Designing a nanobody against AF_1724

The starting design is a nanobody (VHH) modelled against a mostly helical patch of AF_1724, an uncharacterized protein from Archaeoglobus fulgidus.

Target sequence: MEEKFRNCILGLAVGDALGMPVEGLSIENIRQLYGEVRDFLPSPYGDLNAGEWTDDTEQMVVLAESILETVYFDPENFAERLKRWFLETNSRRIGPSSTKAISNLMRGVHWTRAGVFSDTCGAAMRVAPIGLVYHFSLNLVERYAEISARVTHTGTAAIGGAVAVAVAIACNVLDFSDEEMLEEVLRRVEAYDNLLAEKIRYANEISDRDVEYAVEKLGNSISSLDVVPMAFYSYFAGKDFEESLIKAVNAGGDADSIAAICGAIKGAKGFAIPERWLEGLKDREFLEELATKLYELHMRIVKLT

Starting design: QVQLVESGGGLVQAGGSLRLSCAASGSFFSIDAMGWYRQAPGKQRELVAAITSKGSTYYGDFVKGRFTISRGNAKNTVYLQMNSLSVEDTAVYYCAAKYTDYWGRTYDYWGQGTQVTVSS

Predicted starting complex, target first:
């Protein structure tokens, strides 16, 4: 169980760092510039070195640290920590929906009203700690994932995307089969956004097709309607962690979010992360420590109940 | 278009105090937060203190209660009271203001920096 927590957290950061250099590129652009991305690359803009991750991983850490402080998910604490993070971060890659929501929070708007009507994937990309810590109750995972999304996003696909990712992680920690996990995800997601549920189902149905076909059918924009189905496609299409992440990164578009989410879900299943990626990952020891703390919190909660 | 003018830096003995001031001028848009960041030689710039437009305050962990950020009578003025200074506090201190527009674009405004030097 602890290894699944570790590989979920590290897998998210690995996916973020792998996708970071090709964010915004088409499959054709990636092919022309690199052939196939298989390893960490530096940012073409000079802002990040190979193996460095982005706001995806940073916001996941913010959520994790909030839960470690409060034990149960507290949206006021999370909103407070998002404001502090926004003031402290050096990242220039923060999505406009998250930025506007956090600006609302800084101006005194209560977290129940600060979120923006948007379907961008910012809520889904950070939700992994909820799926890990509360996996003993899929209903609690769903509720906390929904509330965590509403702090910044009110779009139905954004909320449904956060639920999908958190539930998938929890099911994988519980050793569900891929079919059982998908059934739980779809059942819950369709209550939030039917199109998202249909695209996640379709992502599984086309898992034997190549990445180009999947991008054509599912999309690769920053929308949760694209990112989350593409992450599920990549999860199903790869036989191991490495193959899934290479497919996710080479989808292009919002590649860092697609690969971060895919890496979290695949790591939660217990798939081993290639050592070469772990050796190149920025702040590996910090992320391992974070995963251990989340596991210890989970064990403490379960022992008391 | 927003300009930040800093004052109050200088040389001080360990254990002493300084008060930094920052005034914003130019276009008077609603600002998310104003604050102070510092950068010592060979280190990354780090948050010292910030105050939001609603009045909430945030401090870097190294502050440990020694510094206080406050808003002046003019709505675009902030002060940093620094007490119990140590050699580790030696750095260039920058005033900053952060503004996010309706479309979610963030604008960061920085002062020129003021040197704070703490002697043993």
């Amino acid at each position: 169980m602890e290894e699944k927590f570790r590989n979920c957290i590290l897998g998210l950061a690995v996916g973020d760092a792998l996708g970071m250099p090709v964010e915004g590129l088409s499959i054709e652009n990636i092919r022309q510039l690199y052939g196939e991305v298989r390893d960490f690359l530096p940012s073409p803009y000079g802002d990040l070195n190979a193996g460095e991750w982005t706001d995806d991983t940073e916001q996941m850490v913010v959520l994790a640290e909030s839960i470690l402080e409060t034990v149960y998910f507290d949206p006021e604490n999370f909103a407070e920590r998002l404001k502090r993070w926004f003031l402290e971060t050096n990242s220039r890659r923060i999505g406009p929906s998250s930025t506007k929501a956090i600006s609302n929070l800084m101006r005194g708007v209560h977290w129940t009203r600060a979120g923006v009507f948007s379907d961008t994937c910012g809520a889904a990309m950070r939700v992994a700690p909820i799926g890990l810590v509360y996996h003993f109750s899929l209903n609690l995972v769903e509720r906390y994932a929904e509330i965590s999304a509403r702090v910044t996003h009110t779009g139905t696909a954004a909320i449904g995307g956060a639920v999908a990712v958190a539930v998938a992680i929890a099911c994988n920690v519980l050793d569900f089969s891929d079919e059982e996990m998908l059934e739980e995800v779809l059942r819950r997601v369709e209550a939030y956004d039917n199109l998202l549920a249909e695209k996640i189902r379709y992502a599984n149905e086309i898992s034997d097709r190549d990445v180009e076909y999947a991008v054509e059918k599912l999309g690769n924009s920053i929308s949760s309607l694209d990112v989350v189905p593409m992450a599920f496609y990549s999860y199903f299409a790869g036989k191991d962690f490495e193959e899934s992440l290479i497919k996710a990164v080479n989808a292009g578009g919002d590649a860092d979010s697609i690969a971060a989410i895919c890496g979290a879900i695949k790591g939660a299943k217990g798939f081993a992360i290639p050592e070469r990626w772990l050796e190149g990952l920025k702040d590996r020891e910090f992320l391992e420590e974070l995963a251990t703390k989340l596991y210890e919190l989970h064990m403490r909660i379960v022992k008391l109940t | 278009q927003v300009q930040l003018v800093e004052s109050g830096g200088g040389l001080v003995q360990a254990g002493g105090s300084l008060r930094l001031s920052c005034a914003a001028s130019g276009s008077f848009f609603s600002i998310d937060a104003m604050g102070w960041y510092r950068q010592a030689p060979g280190k990354q710039r780090e948050l010292v203190a910030a105050i939001t437009s609603k009045g909430s305050t945030y401090y870097g962990d190294f502050v440990k209660g020694r510094f206080t950020i406050s808003r002046g009578n003019a709505k675009n003025t902030v002060y940093l009271q620094m007490n119990s200074l140590s050699v580790e506090d030696t750095a260039v201190y920058y005033c900053a203001a952060k503004y996010t527009d309706y479309w979610g674009r963030t604008y960061d405004y920085w002062g020129q920096g003021t040197q704070v030097t703490v002697s043993s």

Numbering is sequential along each chain rather than by an antibody scheme, and residues are the binder's unless marked as the target's. In CDR1, S30 and D32 engage target R107. In CDR2, A50 and T52 rest against target L87 and M106 respectively, while Y58 reaches target E80, K83, R84 and L87. CDR3 meets target F86, R92, T99 and S103, and framework residues Y37, L47 and D61 add further contacts. All structures and outcomes here come from computation, not measurement.

1. Could A50->I with Y58->T give the binder a tighter hold on the target? Both original residues touch target L87, and Y58 hydrogen-bonds to target E80 and K83. No, the predicted hold is looser, so the start remains the working design. The variant has no reliable modelled placement. Crowding at position 50, loss of the tyrosine's contacts, or both may be responsible.

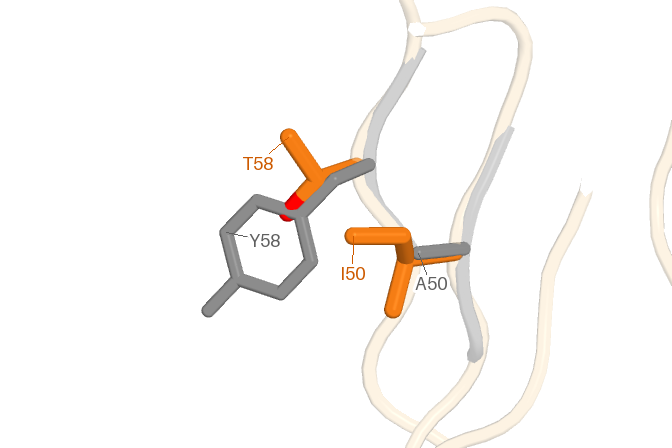
Y58->T and A50->I, with the old binder overlaid on the new pose: old side chains are gray, new ones orange, and target residues blue when near enough to draw, which none is here. Dashes in these pictures mark polar contacts in a single prediction; the text follows the consensus of the predictions, so the two can differ.

2. Would the T100->N variant bind less well than the working design? T100 lies against target T99 and S103. No, it is predicted to bind about as well, and the change is dropped. N100 only grazes target S103 and R107, and D108 loses its salt bridge to target R92. A new hydrogen bond from K98 to the backbone of target F86 may compensate.

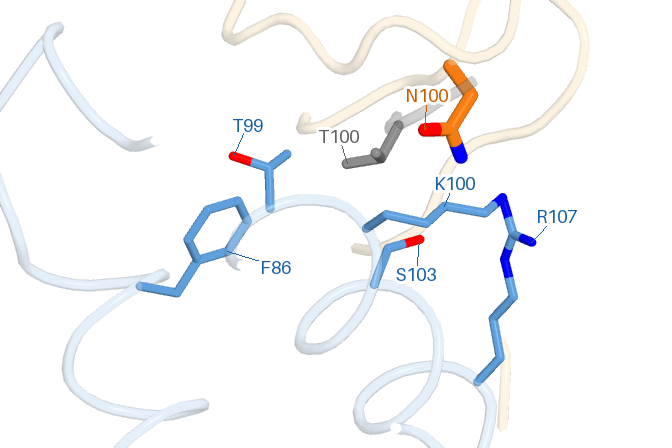
T100->N beside target F86, T99, K100, S103 and R107.

3. What do F28->I and W103->R mean for target engagement? F28 makes no lasting contact, and W103 just brushes target P96. Predicted engagement is stronger, and both changes are kept. I28 stays out of steady contact, R103 still only brushes target P96, and D108 loses its salt bridge to target R92, so the contacts do not explain the gain.

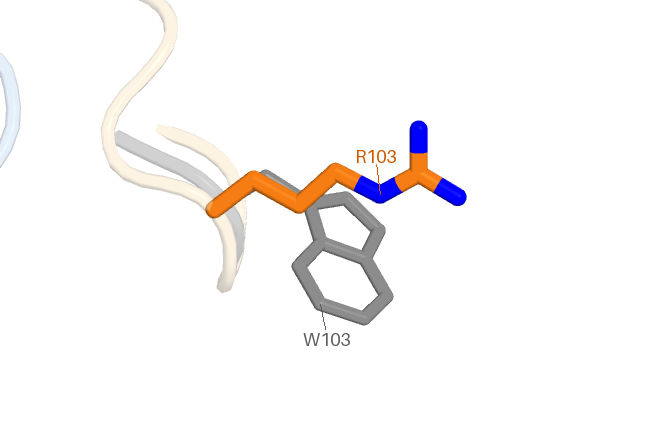
W103->R, with no target residue near enough to draw.

4. Does a variant with S30->R, K54->G, R103->W and G104->D gain or lose affinity? K54 leans on target G108, while S30 skims target R107, R103 target P96, and G104 target P96, T99 and K100. It gains predicted affinity and becomes the working design. G54 forms a backbone-to-backbone hydrogen bond with target M106, perhaps allowed by glycine's flexibility, and D104 settles against target K100. These may outweigh placing positive R30 against positive target R107. W103 has no stable contact.

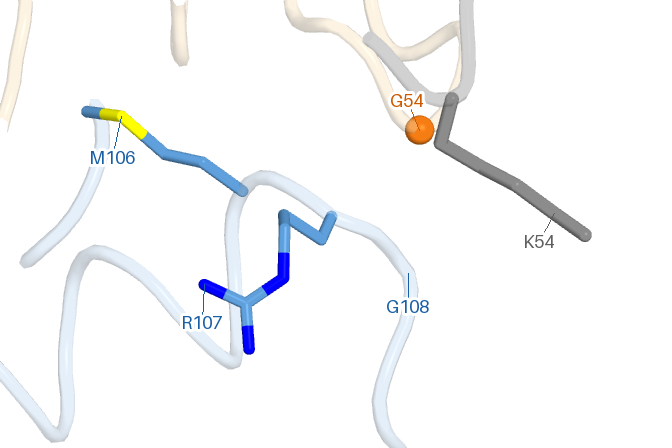
K54->G beside target M106, R107 and G108.

5. Do A33->L and G54->E damage the interface? A33 lightly touches target L87 and M106, and G54 makes the backbone bond to target M106. Yes, predicted binding suffers greatly, and both are discarded. No dependable pose emerges. Leucine may be too large for its space, or glutamate may disfavor the backbone shape that glycine permits.

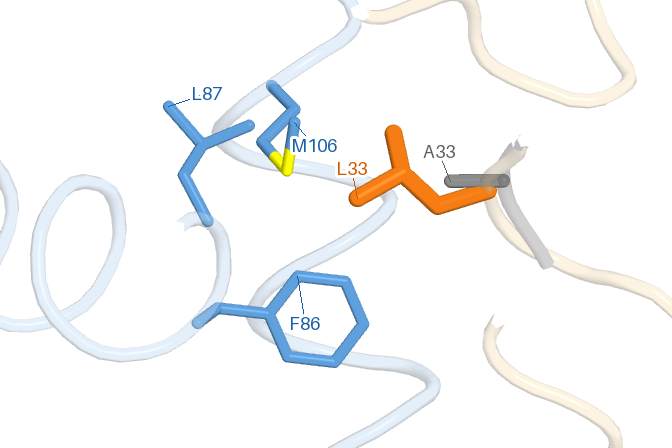
A33->L near target F86, L87 and M106, with the old binder overlaid on the new pose.

6. Do T52->I, S53->Q and D104->W enhance binding? T52 hydrogen-bonds to the backbone of target M106, S53 grazes target M106 and R107, and D104 meets target K100. No, they reduce predicted binding and are not kept. I52 contacts target L87 and M106 but lacks the bonding hydroxyl, Q53 meets target R107, and W104 meets target K100. D32 loses its packing against target S103 and M106, suggesting that the added bulk disturbs the fit.

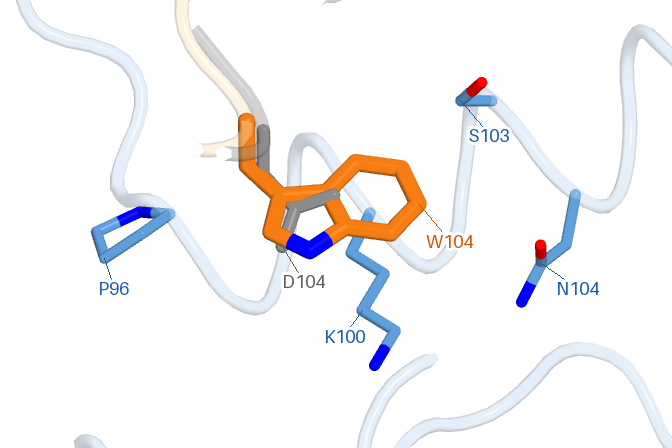
D104->W beside target P96, K100, S103 and N104.

7. Could R30->S, D32->R and D104->G tighten the hold? R30 lies against target R107, D32 hydrogen-bonds to target S103 and touches target M106, and D104 meets target K100. No, the predicted hold is far looser, and the working design stands. The variant cannot be placed with confidence. Since S30 and G104 occur in earlier designs that dock, suspicion falls on R32, whose charge may repel target R107.

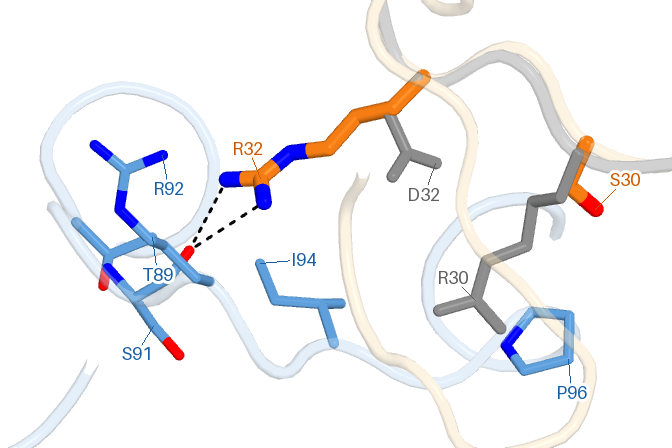
D32->R and R30->S near target T89, S91, R92, I94 and P96, with the old binder overlaid on the new pose.

8. Would a variant with R30->E, S56->D and T106->F bind less well? R30 sits by like-charged target R107, S56 skims target E80 and K83, and T106 skims target F86 and T99. No, it is predicted to bind better, and all three carry forward. E30 forms a salt bridge with target R107, and D56 forms one with target K83 despite nearby target E80. F106 nestles against target F86, R92 and T99. Matched charges and fuller packing may both help.

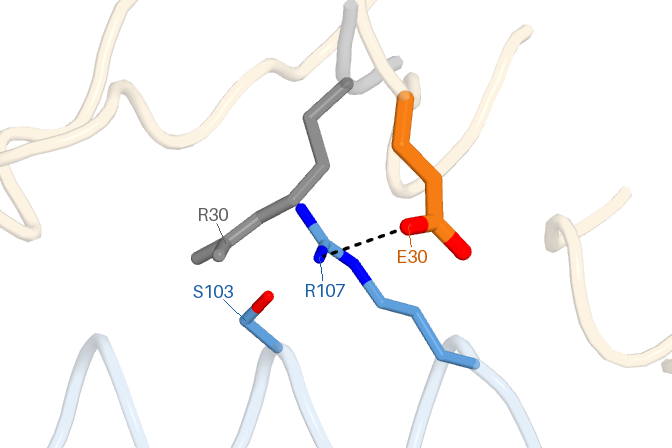
R30->E beside target S103 and R107.

9. What do D32->W, S53->W and Y59->D do to engagement? D32 bonds to target S103 and R107, S53 brushes target M106 and R107, and the Y59 backbone bonds to target R84. Predicted engagement is about the same, and none is adopted. W32 presses against target F86, S103, M106 and R107, W53 makes a backbone hydrogen bond with target M106, and D59 keeps the bond to target R84. New packing may offset the lost polar contacts.

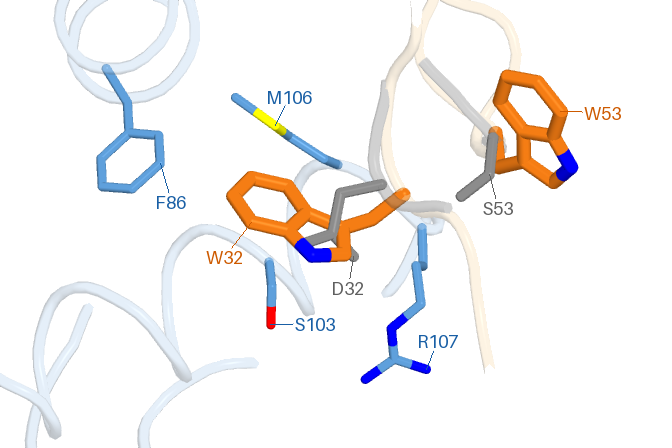
D32->W and S53->W beside target F86, S103, M106 and R107.

10. Does T52->L with K98->L gain or lose affinity? T52 hydrogen-bonds to the backbone of target M106, and K98 rests on target L87. Neither; computed affinity is essentially unchanged, so the working design stays. L52 trades the hydrogen bond for nonpolar contact with target L87 as well as M106, possibly an even exchange, while L98 hardly reaches target L87.

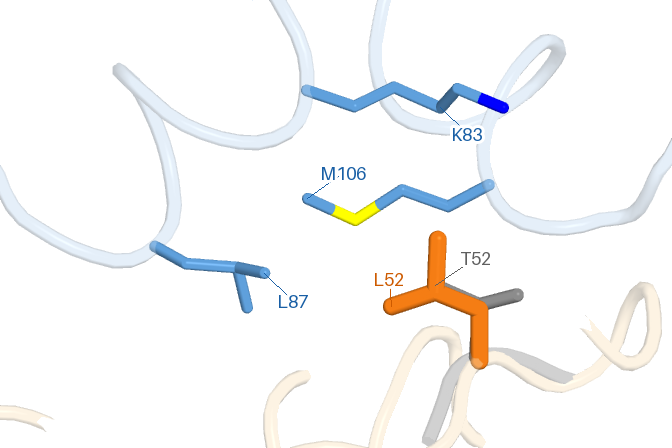
T52->L beside target K83, L87 and M106.

11. Do Y102->S, W103->G and F106->L damage the interface? Of the three, only F106 has steady contacts, with target F86, R92 and T99. No, predicted binding benefits slightly, and the changes are kept. S102 and G103 have no lasting contact, and L106 retains only target F86, leaving the small gain unexplained.

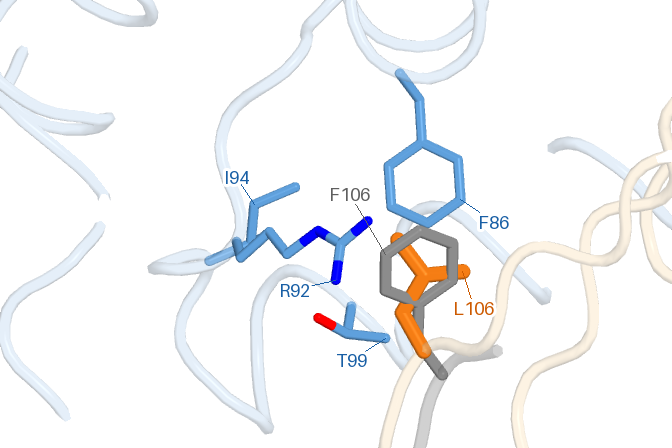
F106->L beside target F86, R92, I94 and T99.

12. Do D32->L, A33->K, G54->I and R105->S enhance binding? D32 bonds to target S103 and R107, A33 grazes target L87, G54 bonds to target M106, and R105 has no steady partner. No, they sharply reduce predicted binding and are dropped. No trustworthy pose results. As in step 5, positions 33 and 54 both grow, which suggests crowding, though losing the D32 salt bridge may contribute.

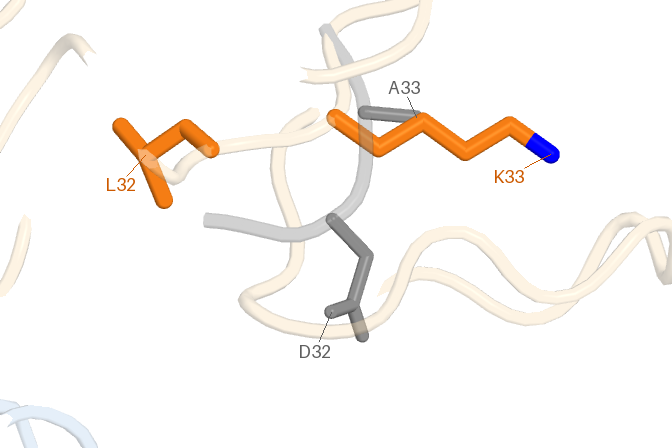
D32->L and A33->K, with the old binder overlaid on the new pose and no target residue near enough to draw.

13. Could G103->Y, D104->G, L106->Y and Y107->T give a tighter hold? D104 touches target P96 and K100, L106 touches target F86, and the others lack steady contacts. Yes, the predicted hold is slightly tighter, and this becomes the working design. Y106 lies against target F86, I94 and T99 and hydrogen-bonds to the backbone of target S91, a plausible source of the gain. Y103 and G104 only skim the target, and T107 has no lasting contact.

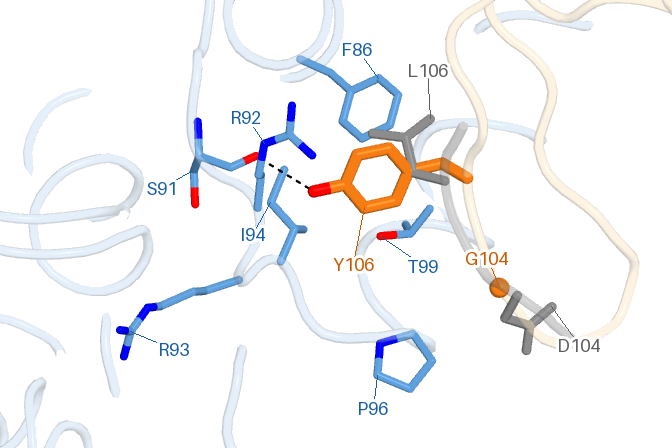
L106->Y and D104->G beside target F86, S91, I94, P96 and T99.

14. Would a variant with K98->F and Y106->P bind less well? K98 contacts target F86 and L87, and Y106 engages target F86, S91, I94 and T99. No, it is predicted to bind slightly better, and both are kept. F98 rests on target L87, while P106 retains only target T99. An uncharged ring may suit this nonpolar spot and proline may stiffen the loop, but the contacts alone do not explain the gain.

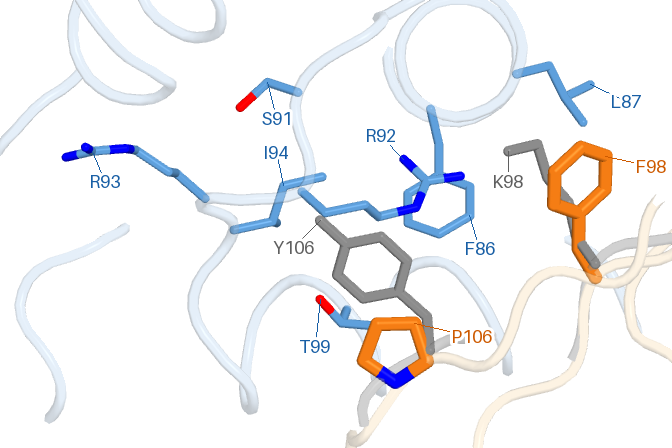
Y106->P and K98->F beside target F86, L87, S91, I94 and T99.

The design from step 14 is the best overall, with a confidently modelled interface and far better predicted binding than the start.

Final design: QVQLVESGGGLVQAGGSLRLSCAASGSIFEIDAMGWYRQAPGKQRELVAAITSGGDTYYGDFVKGRFTISRGNAKNTVYLQMNSLSVEDTAVYYCAAFYTDSYGRPTDYWGQGTQVTVSS

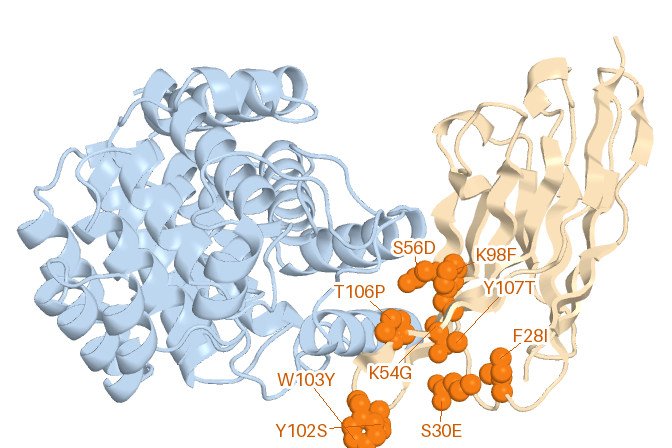
The whole final complex, with the target pale blue, the binder pale orange, and side chains that differ from the start as orange spheres.

The predictions favor acidic side chains facing the target's positive charges: E30 and D32 at target R107, and D56 at target K83. Around target L87 and M106, they favor small A33, A50 and G54 alongside the rings of Y58 and F98. Because most changes come in groups, these individual preferences are inferences.

Other choices appear flexible. Position 52 accepts threonine or leucine, position 32 tolerates tryptophan alongside other changes, and positions 103, 104 and 106 in CDR3 take varied side chains. The predictions argue against a positive charge at 32, enlarging 33 and 54 together, and adding bulk at 50 while removing the tyrosine at 58.